A helical minibinder against a plant RING-type E3 ubiquitin transferase

The starting design was a 91-residue minibinder that laid its first two helices against a largely helical segment of a RING-type E3 ubiquitin transferase from Pentapetalae. All structures and changes in binding described here were computed, not measured.

Target sequence: MAPLLSAAEQAEQLKQDGINYFQKNRFAAAIDAYTEAITLCPNVPIYWTNRALCHRKRDDWTRVEEDCRRAIQ

Starting binder sequence: MSEEEKRLVRLAIESFERVLSAESIGEDFLVGLRAVGKLVLGFIDDEEKEERLKEALYRLKEVWRESGGEDTEEIKEAVREVIEALREALK

Modelled complex:
Amino acid sequence: MAPLLSAAEQAEQLKQDGINYFQKNRFAAAIDAYTEAITLCPNVPIYWTNRALCHRKRDDWTRVEEDCRRAIQ
Amino acid sequence: MSEEEKRLVRLAIESFERVLSAESIGEDFLVGLRAVGKLVLGFIDDEEKEERLKEALYRLKEVWRESGGEDTEEIKEAVREVIEALREALK
């Protein structure tokens, strides 16, 4: 069995999952993956801006702005 | 560029402007600013304006990396270039 991943390592894998979903236009799945990465590591700006890009694809500008503001908080 | 996109570009400008009045600049704050800068980069249709912002963001990344954050005035100059590129995108 592989060694347990740290929270930071788990969050980076979830980011990669989100990227893969995004590339397949599966924006709801990408949002879920980035949200989980954010839950584990809320102070990583790219998780928030990647989720903002998903909301942009869904024309949810309120959430785009919210996530952008969180990225630079 | 739509009104919603312009609103986010203005948010980016205001956020980068906070660096210019800061006595010290945190790495996480600049990483977040650059991440938002890259997001709004995708709104720019004009190839020359897009390239200008892309180059300014890259220079900001490199200035930070080379100085480890200690050359505050060089970092602020790079930030001014990002702000100008963003303002041009709004025109």
């Amino acid at each position: 069995m592989a060694p347990l991943l740290s929270a930071a390592e788990q969050a980076e894998q979830l980011k990669q999952d989100g990227i893969n979903y995004f590339q397949k236009n599966r924006f709801a799945a990408a949002i879920d993956a980035y949200t989980e990465a954010i839950t584990l590591c809320p102070n990583v700006p790219i998780y928030w801006t990647n989720r903002a890009l998903c909301h942009r694809k869904r024309d949810d500008w309120t959430r785009v702005e919210e996530d952008c503001r969180r990225a630079i908080q | 560029m739509s009104e919603e996109e312009k609103r986010l570009v203005r948010l980016a400008i205001e956020s980068f402007e906070r660096v210019l009045s800061a006595e010290s600049i945190g790495e996480d704050f600049l990483v977040g600013l650059r991440a938002v800068g890259k997001l709004v980069l995708g709104f720019i249709d004009d190839e020359e304006k897009e390239e200008r912002l892309k180059e300014a963001l890259y220079r900001l990344k490199e200035v930070w990396r080379e100085s480890g954050g200690e050359d505050t005035e060089e970092i602020k100059e790079a930030v001014r270039e990002v702000i100008e590129a963003l303002r041009e995108a709004l025109k």

On the binder's first helix, Glu4, Glu5 and Leu8 gathered around target Trp61, while Glu5 and Arg7 formed salt bridges with target Arg56 and Glu65. Binder Leu11 rested against target Arg69. The second helix was mostly nonpolar at the interface, running from target Pro45 and Ile72, past Thr49, Leu53 and Cys68, to Trp61, which met binder Phe43. Each trial made substitutions in the running best, initially this design.

Per the model, the first trial, L39F/E50R, probably left recognition of the target intact. Binder Phe39 kept leucine's contacts with target Leu53 and Cys68 and traded Thr49 for Ala52 and Val64, suggesting room for a ring. Binder position 50, on the third helix, had no steady contact either way. Neither substitution was kept.

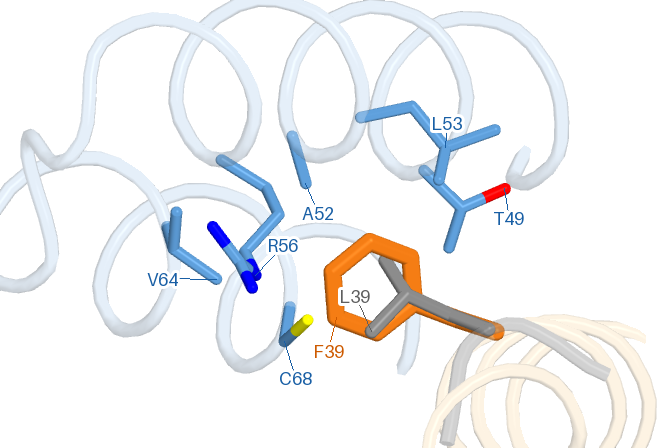
L39F among target Thr49, Ala52, Leu53, Arg56, Val64 and Cys68, with the old side chain gray, the new one orange and target residues blue. Here and below, any dashes link polar atoms that lie close in one sampled model; a bond that most other predictions lack is treated as absent in the text.

Predicted binding, given R18E/G32A, dropped sharply. Binder Gly32 had lain just within reach of target Pro45, Ala71 and Ile72. Alanine pressed against Pro45, which binder Val31 then lost, and Glu18 gave up arginine's faint contact with target Ile72. Even a methyl group may crowd a place where helices approach so closely, although the charge reversal could also have mattered.

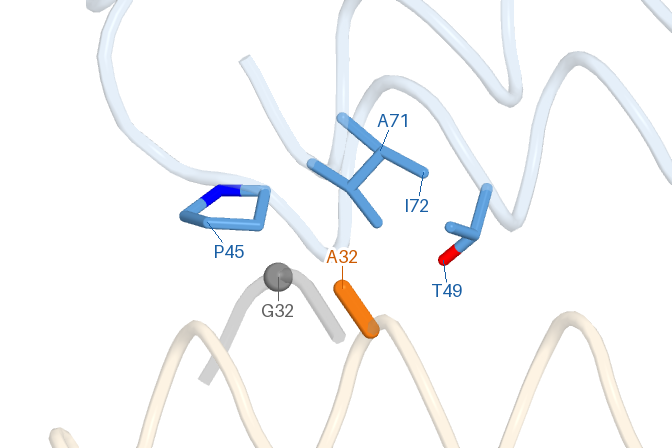
G32A with target Pro45, Thr49, Ala71 and Ile72.

The E4T/L11Q variant was predicted to bind far less avidly than the running best. Binder Glu4 had leaned on target Trp61 and Leu11 on target Arg69, but the variant could not be placed reliably, so its contacts are unknown. Leucine suits the hydrocarbon stem of an arginine, and a polar amide may have been a poor replacement.

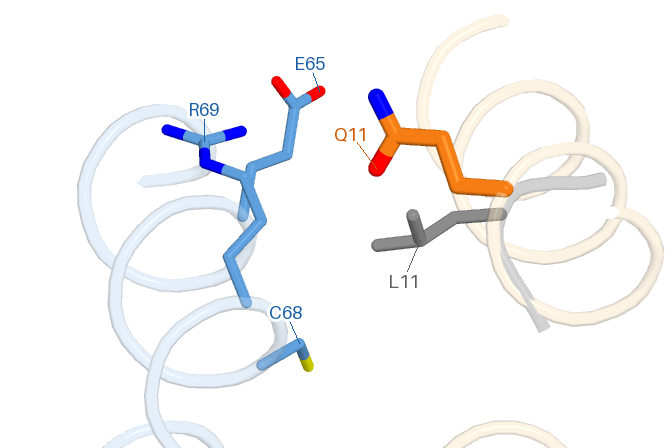
L11Q with target Glu65, Cys68 and Arg69.

Next came S15A/F43S, which hurt predicted binding. Binder Ala15 touched target Ile72 as serine had. Binder Ser43 made a hydrogen bond to target Arg56 but lost phenylalanine's contact with Trp61, and the new bond may not have repaid the loss of nonpolar cover.

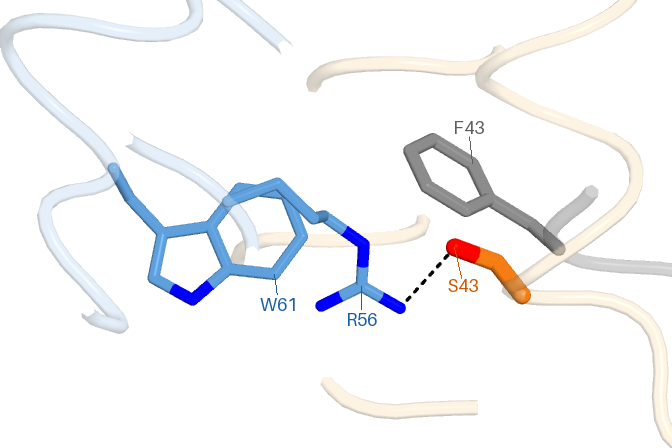
F43S with target Arg56 and Trp61.

According to the model, L39V/F43R probably impaired recognition severely. No dependable pose emerged to show what replaced the contacts of binder Leu39 with target Thr49, Leu53 and Cys68, or of binder Phe43 with target Trp61. Arginine at 43 would bring positive charge near target Arg56, a plausible liability, though this trial could not separate the two substitutions.

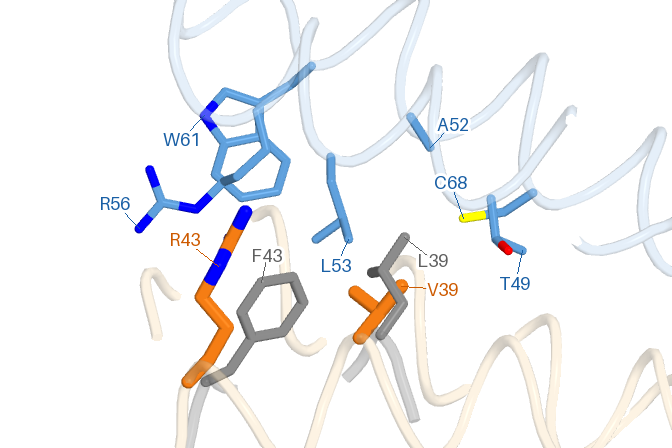
L39V/F43R laid onto the earlier design's pose, with target Thr49, Ala52, Leu53, Arg56, Trp61 and Cys68.

With R7Q/F43S, computed binding fell steeply. Binder Gln7 lost the salt bridge to target Glu65, and Ser43 left target Trp61 and only grazed Arg56. This fared worse than the earlier Ser43 variant, hinting that the salt bridge was useful even though Arg7 also sat near the like charge of target Arg69.

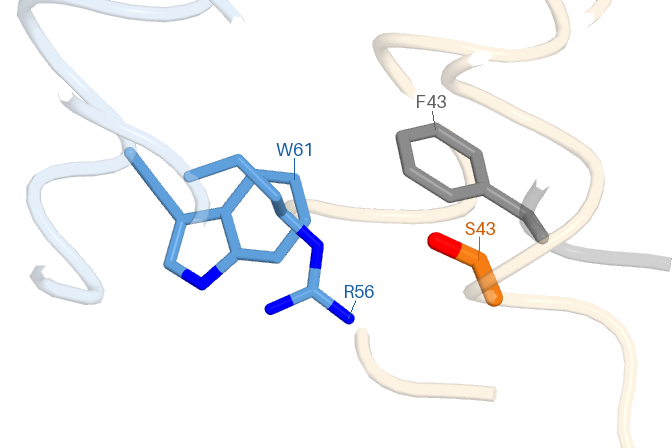
F43S with target Arg56 and Trp61.

The E4N/D28N variant was expected to bind more avidly than the running best. Binder Asn4 stayed against target Trp61. Whereas binder Asp28 had only brushed target Pro45, Asn28 settled against it and hydrogen-bonded to the backbone of Asn43, in a target loop. An amide can donate a hydrogen bond where a carboxylate cannot, which may explain the gain, though binder Arg7 also ceased to sit close to target Arg69. This variant became the running best.

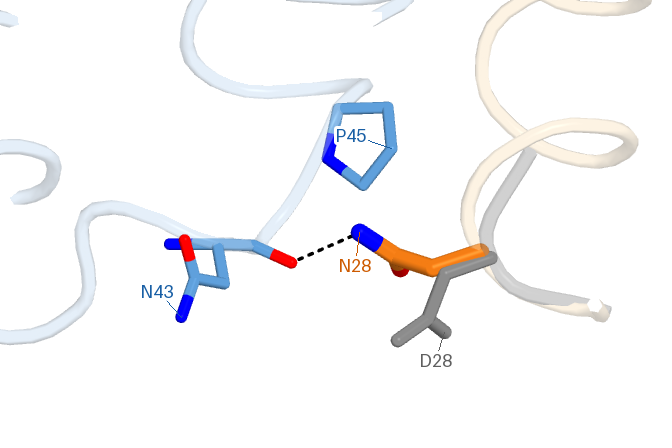
D28N with target Asn43 and Pro45.

Consider N4W/S15L, which greatly hurt predicted binding. Binder Trp4 still met target Trp61, and Leu15 made firmer contact with target Ile72 than serine had. Yet binder Asn28 lost both its loop contacts, and Leu8 lost target Cys68. The added bulk may have shifted the binder on its site.

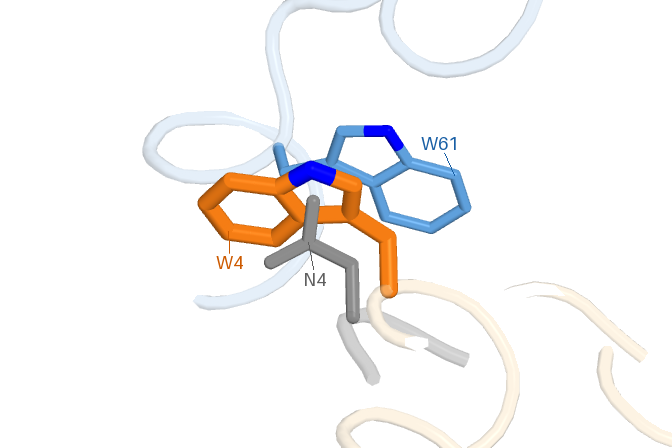
N4W with target Trp61.

Per the model, F29L/G32V probably weakened recognition greatly. Binder Val32 filled in against target Pro45, Ala71 and Ile72, but Leu29 lost phenylalanine's hold on Ile72. The binder's Glu5 salt bridge and Asn28 hydrogen bond also disappeared. As with alanine, a side chain at 32 may have wedged the helices apart despite adding local contact.

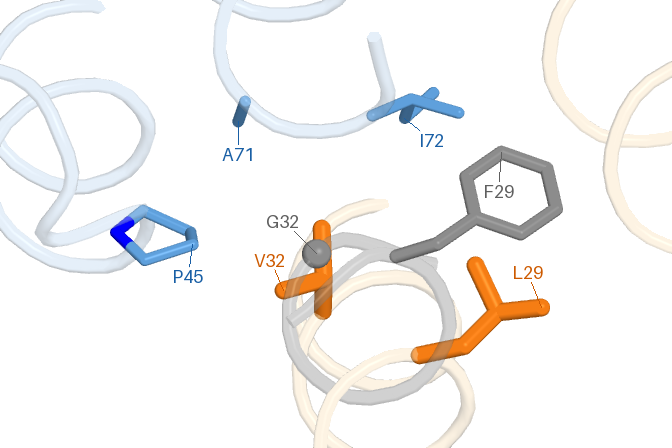
G32V and F29L with target Pro45, Ala71 and Ile72.

Modelled binding, given L11D/L33Q, dropped a long way. Binder Asp11 lost leucine's contact with target Arg69 and formed no steady salt bridge in its place. Binder Gln33 scarcely reached target Ile72, which leucine had covered, and Asn28 left the target loop. Both sites appeared to prefer hydrocarbon, though their shares of the loss are unknown.

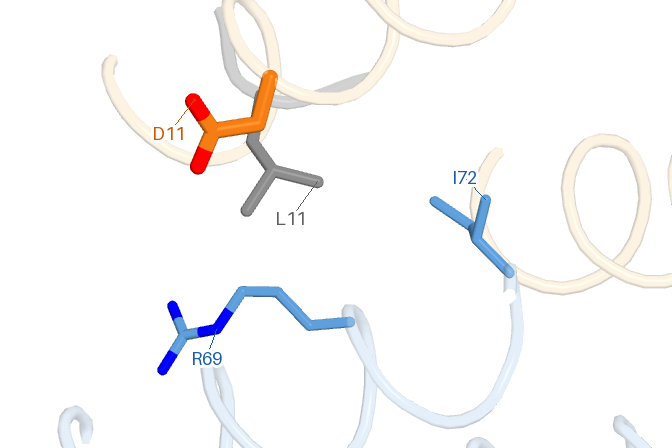
L11D with target Arg69 and Ile72.

The N4E/L8V variant was predicted to bind about as well as the running best, and was not kept. Binder Glu4 touched target Trp61 as asparagine had, while Val8 exchanged leucine's contacts with target Glu65 and Cys68 for Trp61. That glutamate could return without evident cost suggests Asn28 mattered more in the earlier gain, although L8V clouds the comparison.

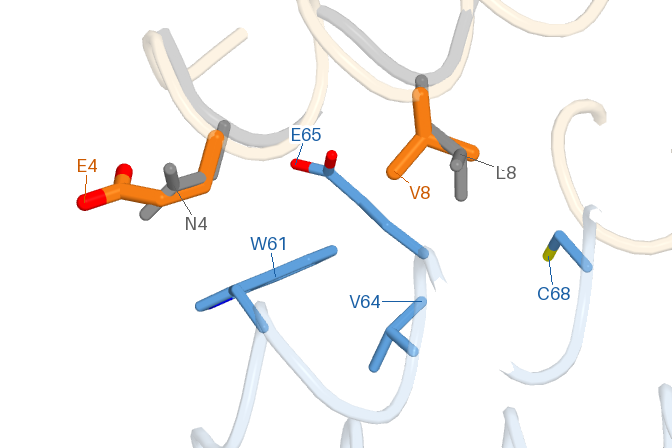
L8V and N4E with target Trp61, Val64, Glu65 and Cys68.

Turning to N28Q/L39F, this pair did not appreciably change predicted binding. Binder Gln28 preserved the hydrogen bond to the backbone of target Asn43 and the contact with Pro45, so either amide seemed to serve. Binder Phe39 again gave up target Thr49 while reaching Val64 and Cys68. The running best stood.

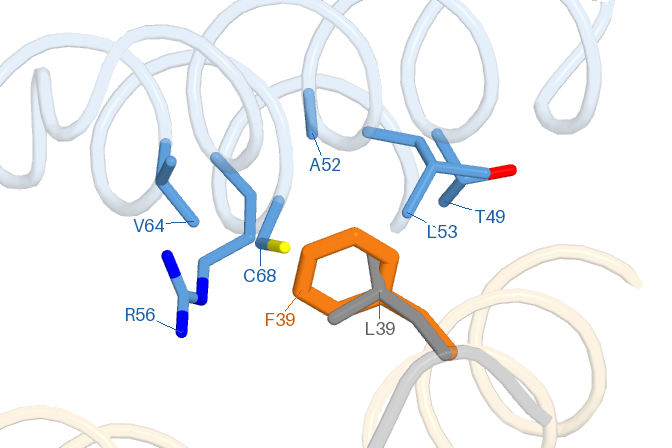
L39F with target Thr49, Ala52, Leu53, Arg56, Val64 and Cys68.

In the model, L33V/F43L probably preserved recognition. Binder Val33 still reached target Ile72. Binder Leu43 kept phenylalanine's contact with target Arg56 but not with Trp61, which binder Leu8 now touched. Set beside the serine and arginine variants, this suggests that nonpolar character mattered more at 43 than the ring itself. The pair was not carried forward.

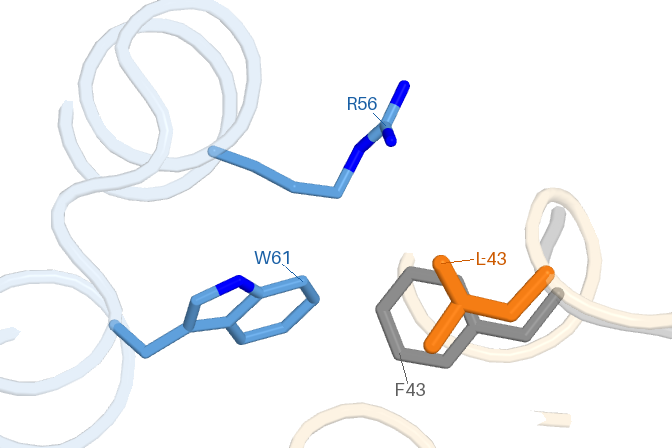
F43L with target Arg56 and Trp61.

Given N4D/G32Y, predicted binding fell drastically. No trustworthy pose was found, leaving the new contacts unknown. Tyrosine would need far more room than binder Gly32 occupied beside target Pro45, Ala71 and Ile72. Crowding is a likely cause, although aspartate in place of binder Asn4 beside target Trp61 may have contributed.

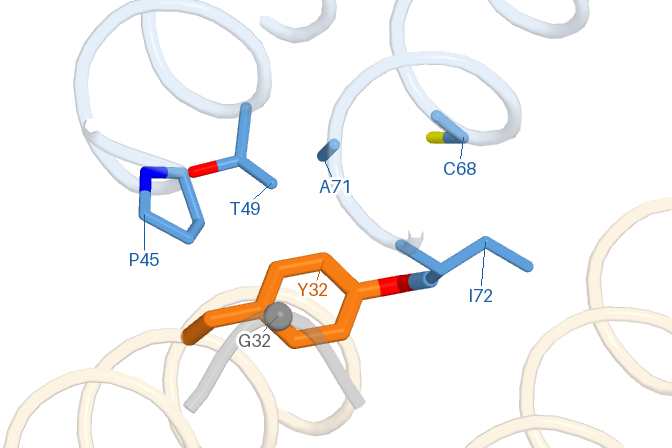
G32Y with target Pro45, Thr49, Cys68, Ala71 and Ile72.

The N4I/V31M variant was expected to bind much less avidly than the running best. Binder Ile4 remained against target Trp61, Met31 loosened valine's contact with target Pro45, and Leu8 moved from target Cys68 to Trp61. These modest shifts do not explain so large a loss.

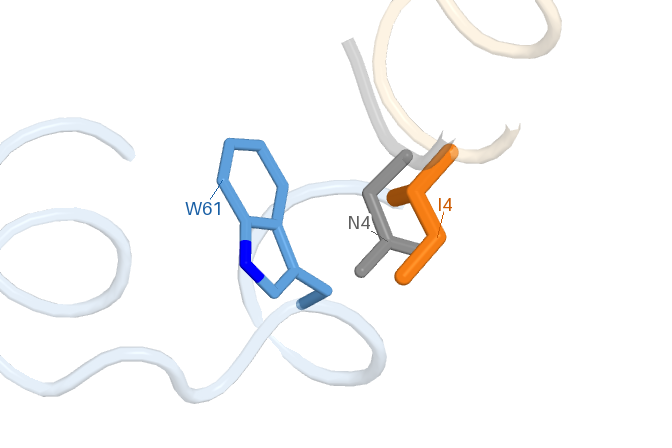
N4I with target Trp61.

Now consider L8I/L39V, which helped predicted binding. Binder Ile8 kept target Glu65 and exchanged Cys68 for Trp61 and Val64. Binder Val39 kept target Thr49 and Leu53 and exchanged Ala52 for Cys68. The two branched side chains may have fitted this nonpolar surface better together, but neither was tested alone. The result also pointed to Arg43 as the likelier problem in L39V/F43R. This variant became the running best.

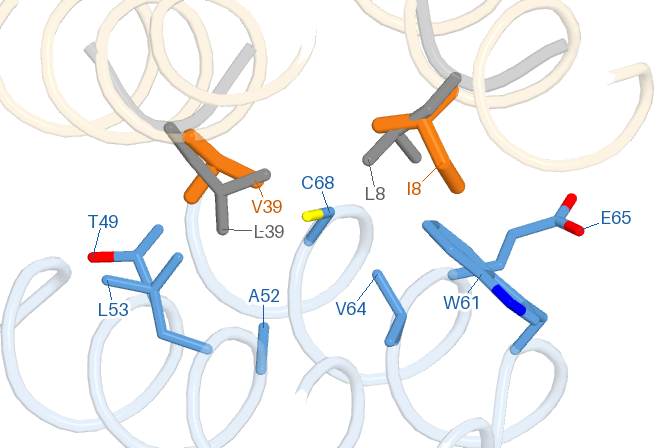
L8I and L39V with target Thr49, Ala52, Leu53, Trp61, Val64, Glu65 and Cys68.

Per the model, R18K/A35L probably left recognition unchanged. Binder Leu35 extended alanine's contact with target Thr49 to Pro45 and Ile46, but Val39 lost target Cys68, perhaps offsetting the addition. Binder Lys18 dropped arginine's marginal contact with target Ile72. Neither substitution was kept.

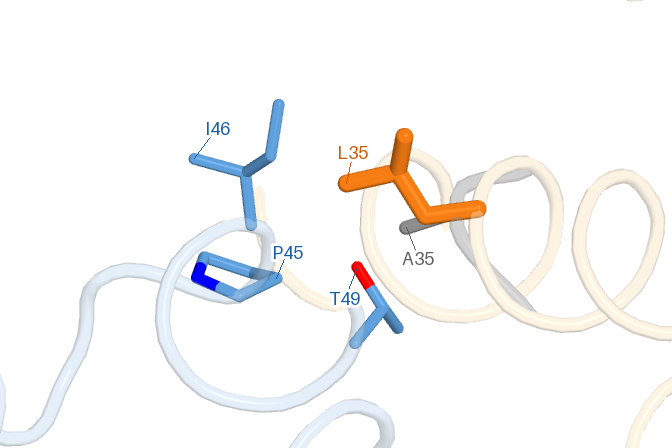
A35L with target Pro45, Ile46 and Thr49.

Computed binding, given R7V/G32F, dropped steeply, and the variant could not be positioned with confidence. Valine could not reproduce the salt bridge from binder Arg7 to target Glu65, and phenylalanine put a ring in the narrow space at binder Gly32. Either could account for the loss.

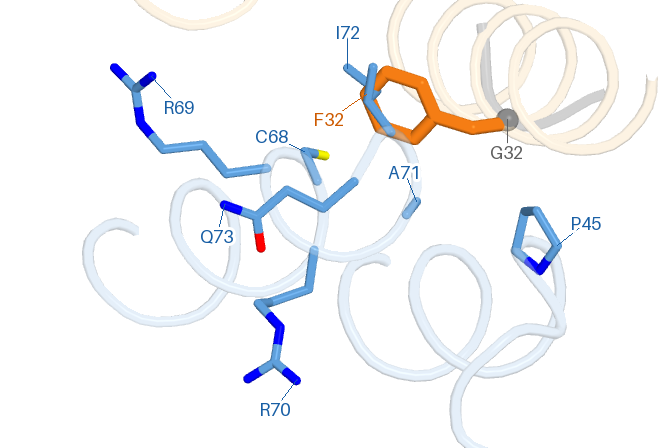
G32F laid onto the earlier design's pose, with target Pro45, Cys68, Arg69, Ala71 and Ile72 among the residues drawn.

The best design overall carried E4N, L8I, D28N and L39V. It was predicted to bind far better than the start, with a confidently modelled interface that also included a hydrogen bond from the backbone of binder Gly42 to target Arg56.

Final binder sequence: MSENEKRIVRLAIESFERVLSAESIGENFLVGLRAVGKVVLGFIDDEEKEERLKEALYRLKEVWRESGGEDTEEIKEAVREVIEALREALK

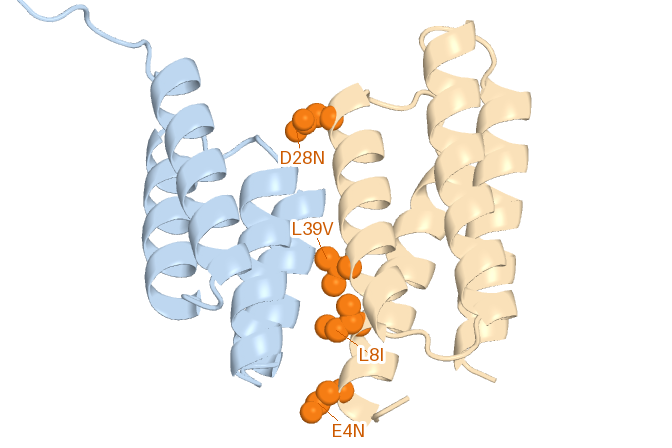
The whole final complex, with the target pale blue, the binder pale orange and side chains that differ from the start as orange spheres.

For this target, the predictions favor a nonpolar core with a few well-placed polar contacts. On the binder, that means aliphatic residues at 8 and 39 against the surface formed by target Thr49, Leu53, Trp61, Val64 and Cys68. Isoleucine with valine did best, though phenylalanine was tolerated at 39. They also favor leucine at 11 against target Arg69, phenylalanine or leucine at 43 beside target Arg56, and nonpolar residues at 29, 33 and 36 around target Ile72. At the edges, they favor an amide at 28 for the backbone of target Asn43, Arg7 for target Glu65, and asparagine or glutamate at 4 beside target Trp61. Binder Glu5, which paired with target Arg56, was never varied.

The predictions argue against polar residues at binder positions 11 and 43, large nonpolar residues at 4, and removal of Arg7. Most consistently, they favor keeping glycine at 32, facing target Pro45, Ala71 and Ile72. Substitutions always came in pairs, so each of these preferences is an inference, but every variant with a side chain at 32 was predicted to bind far worse.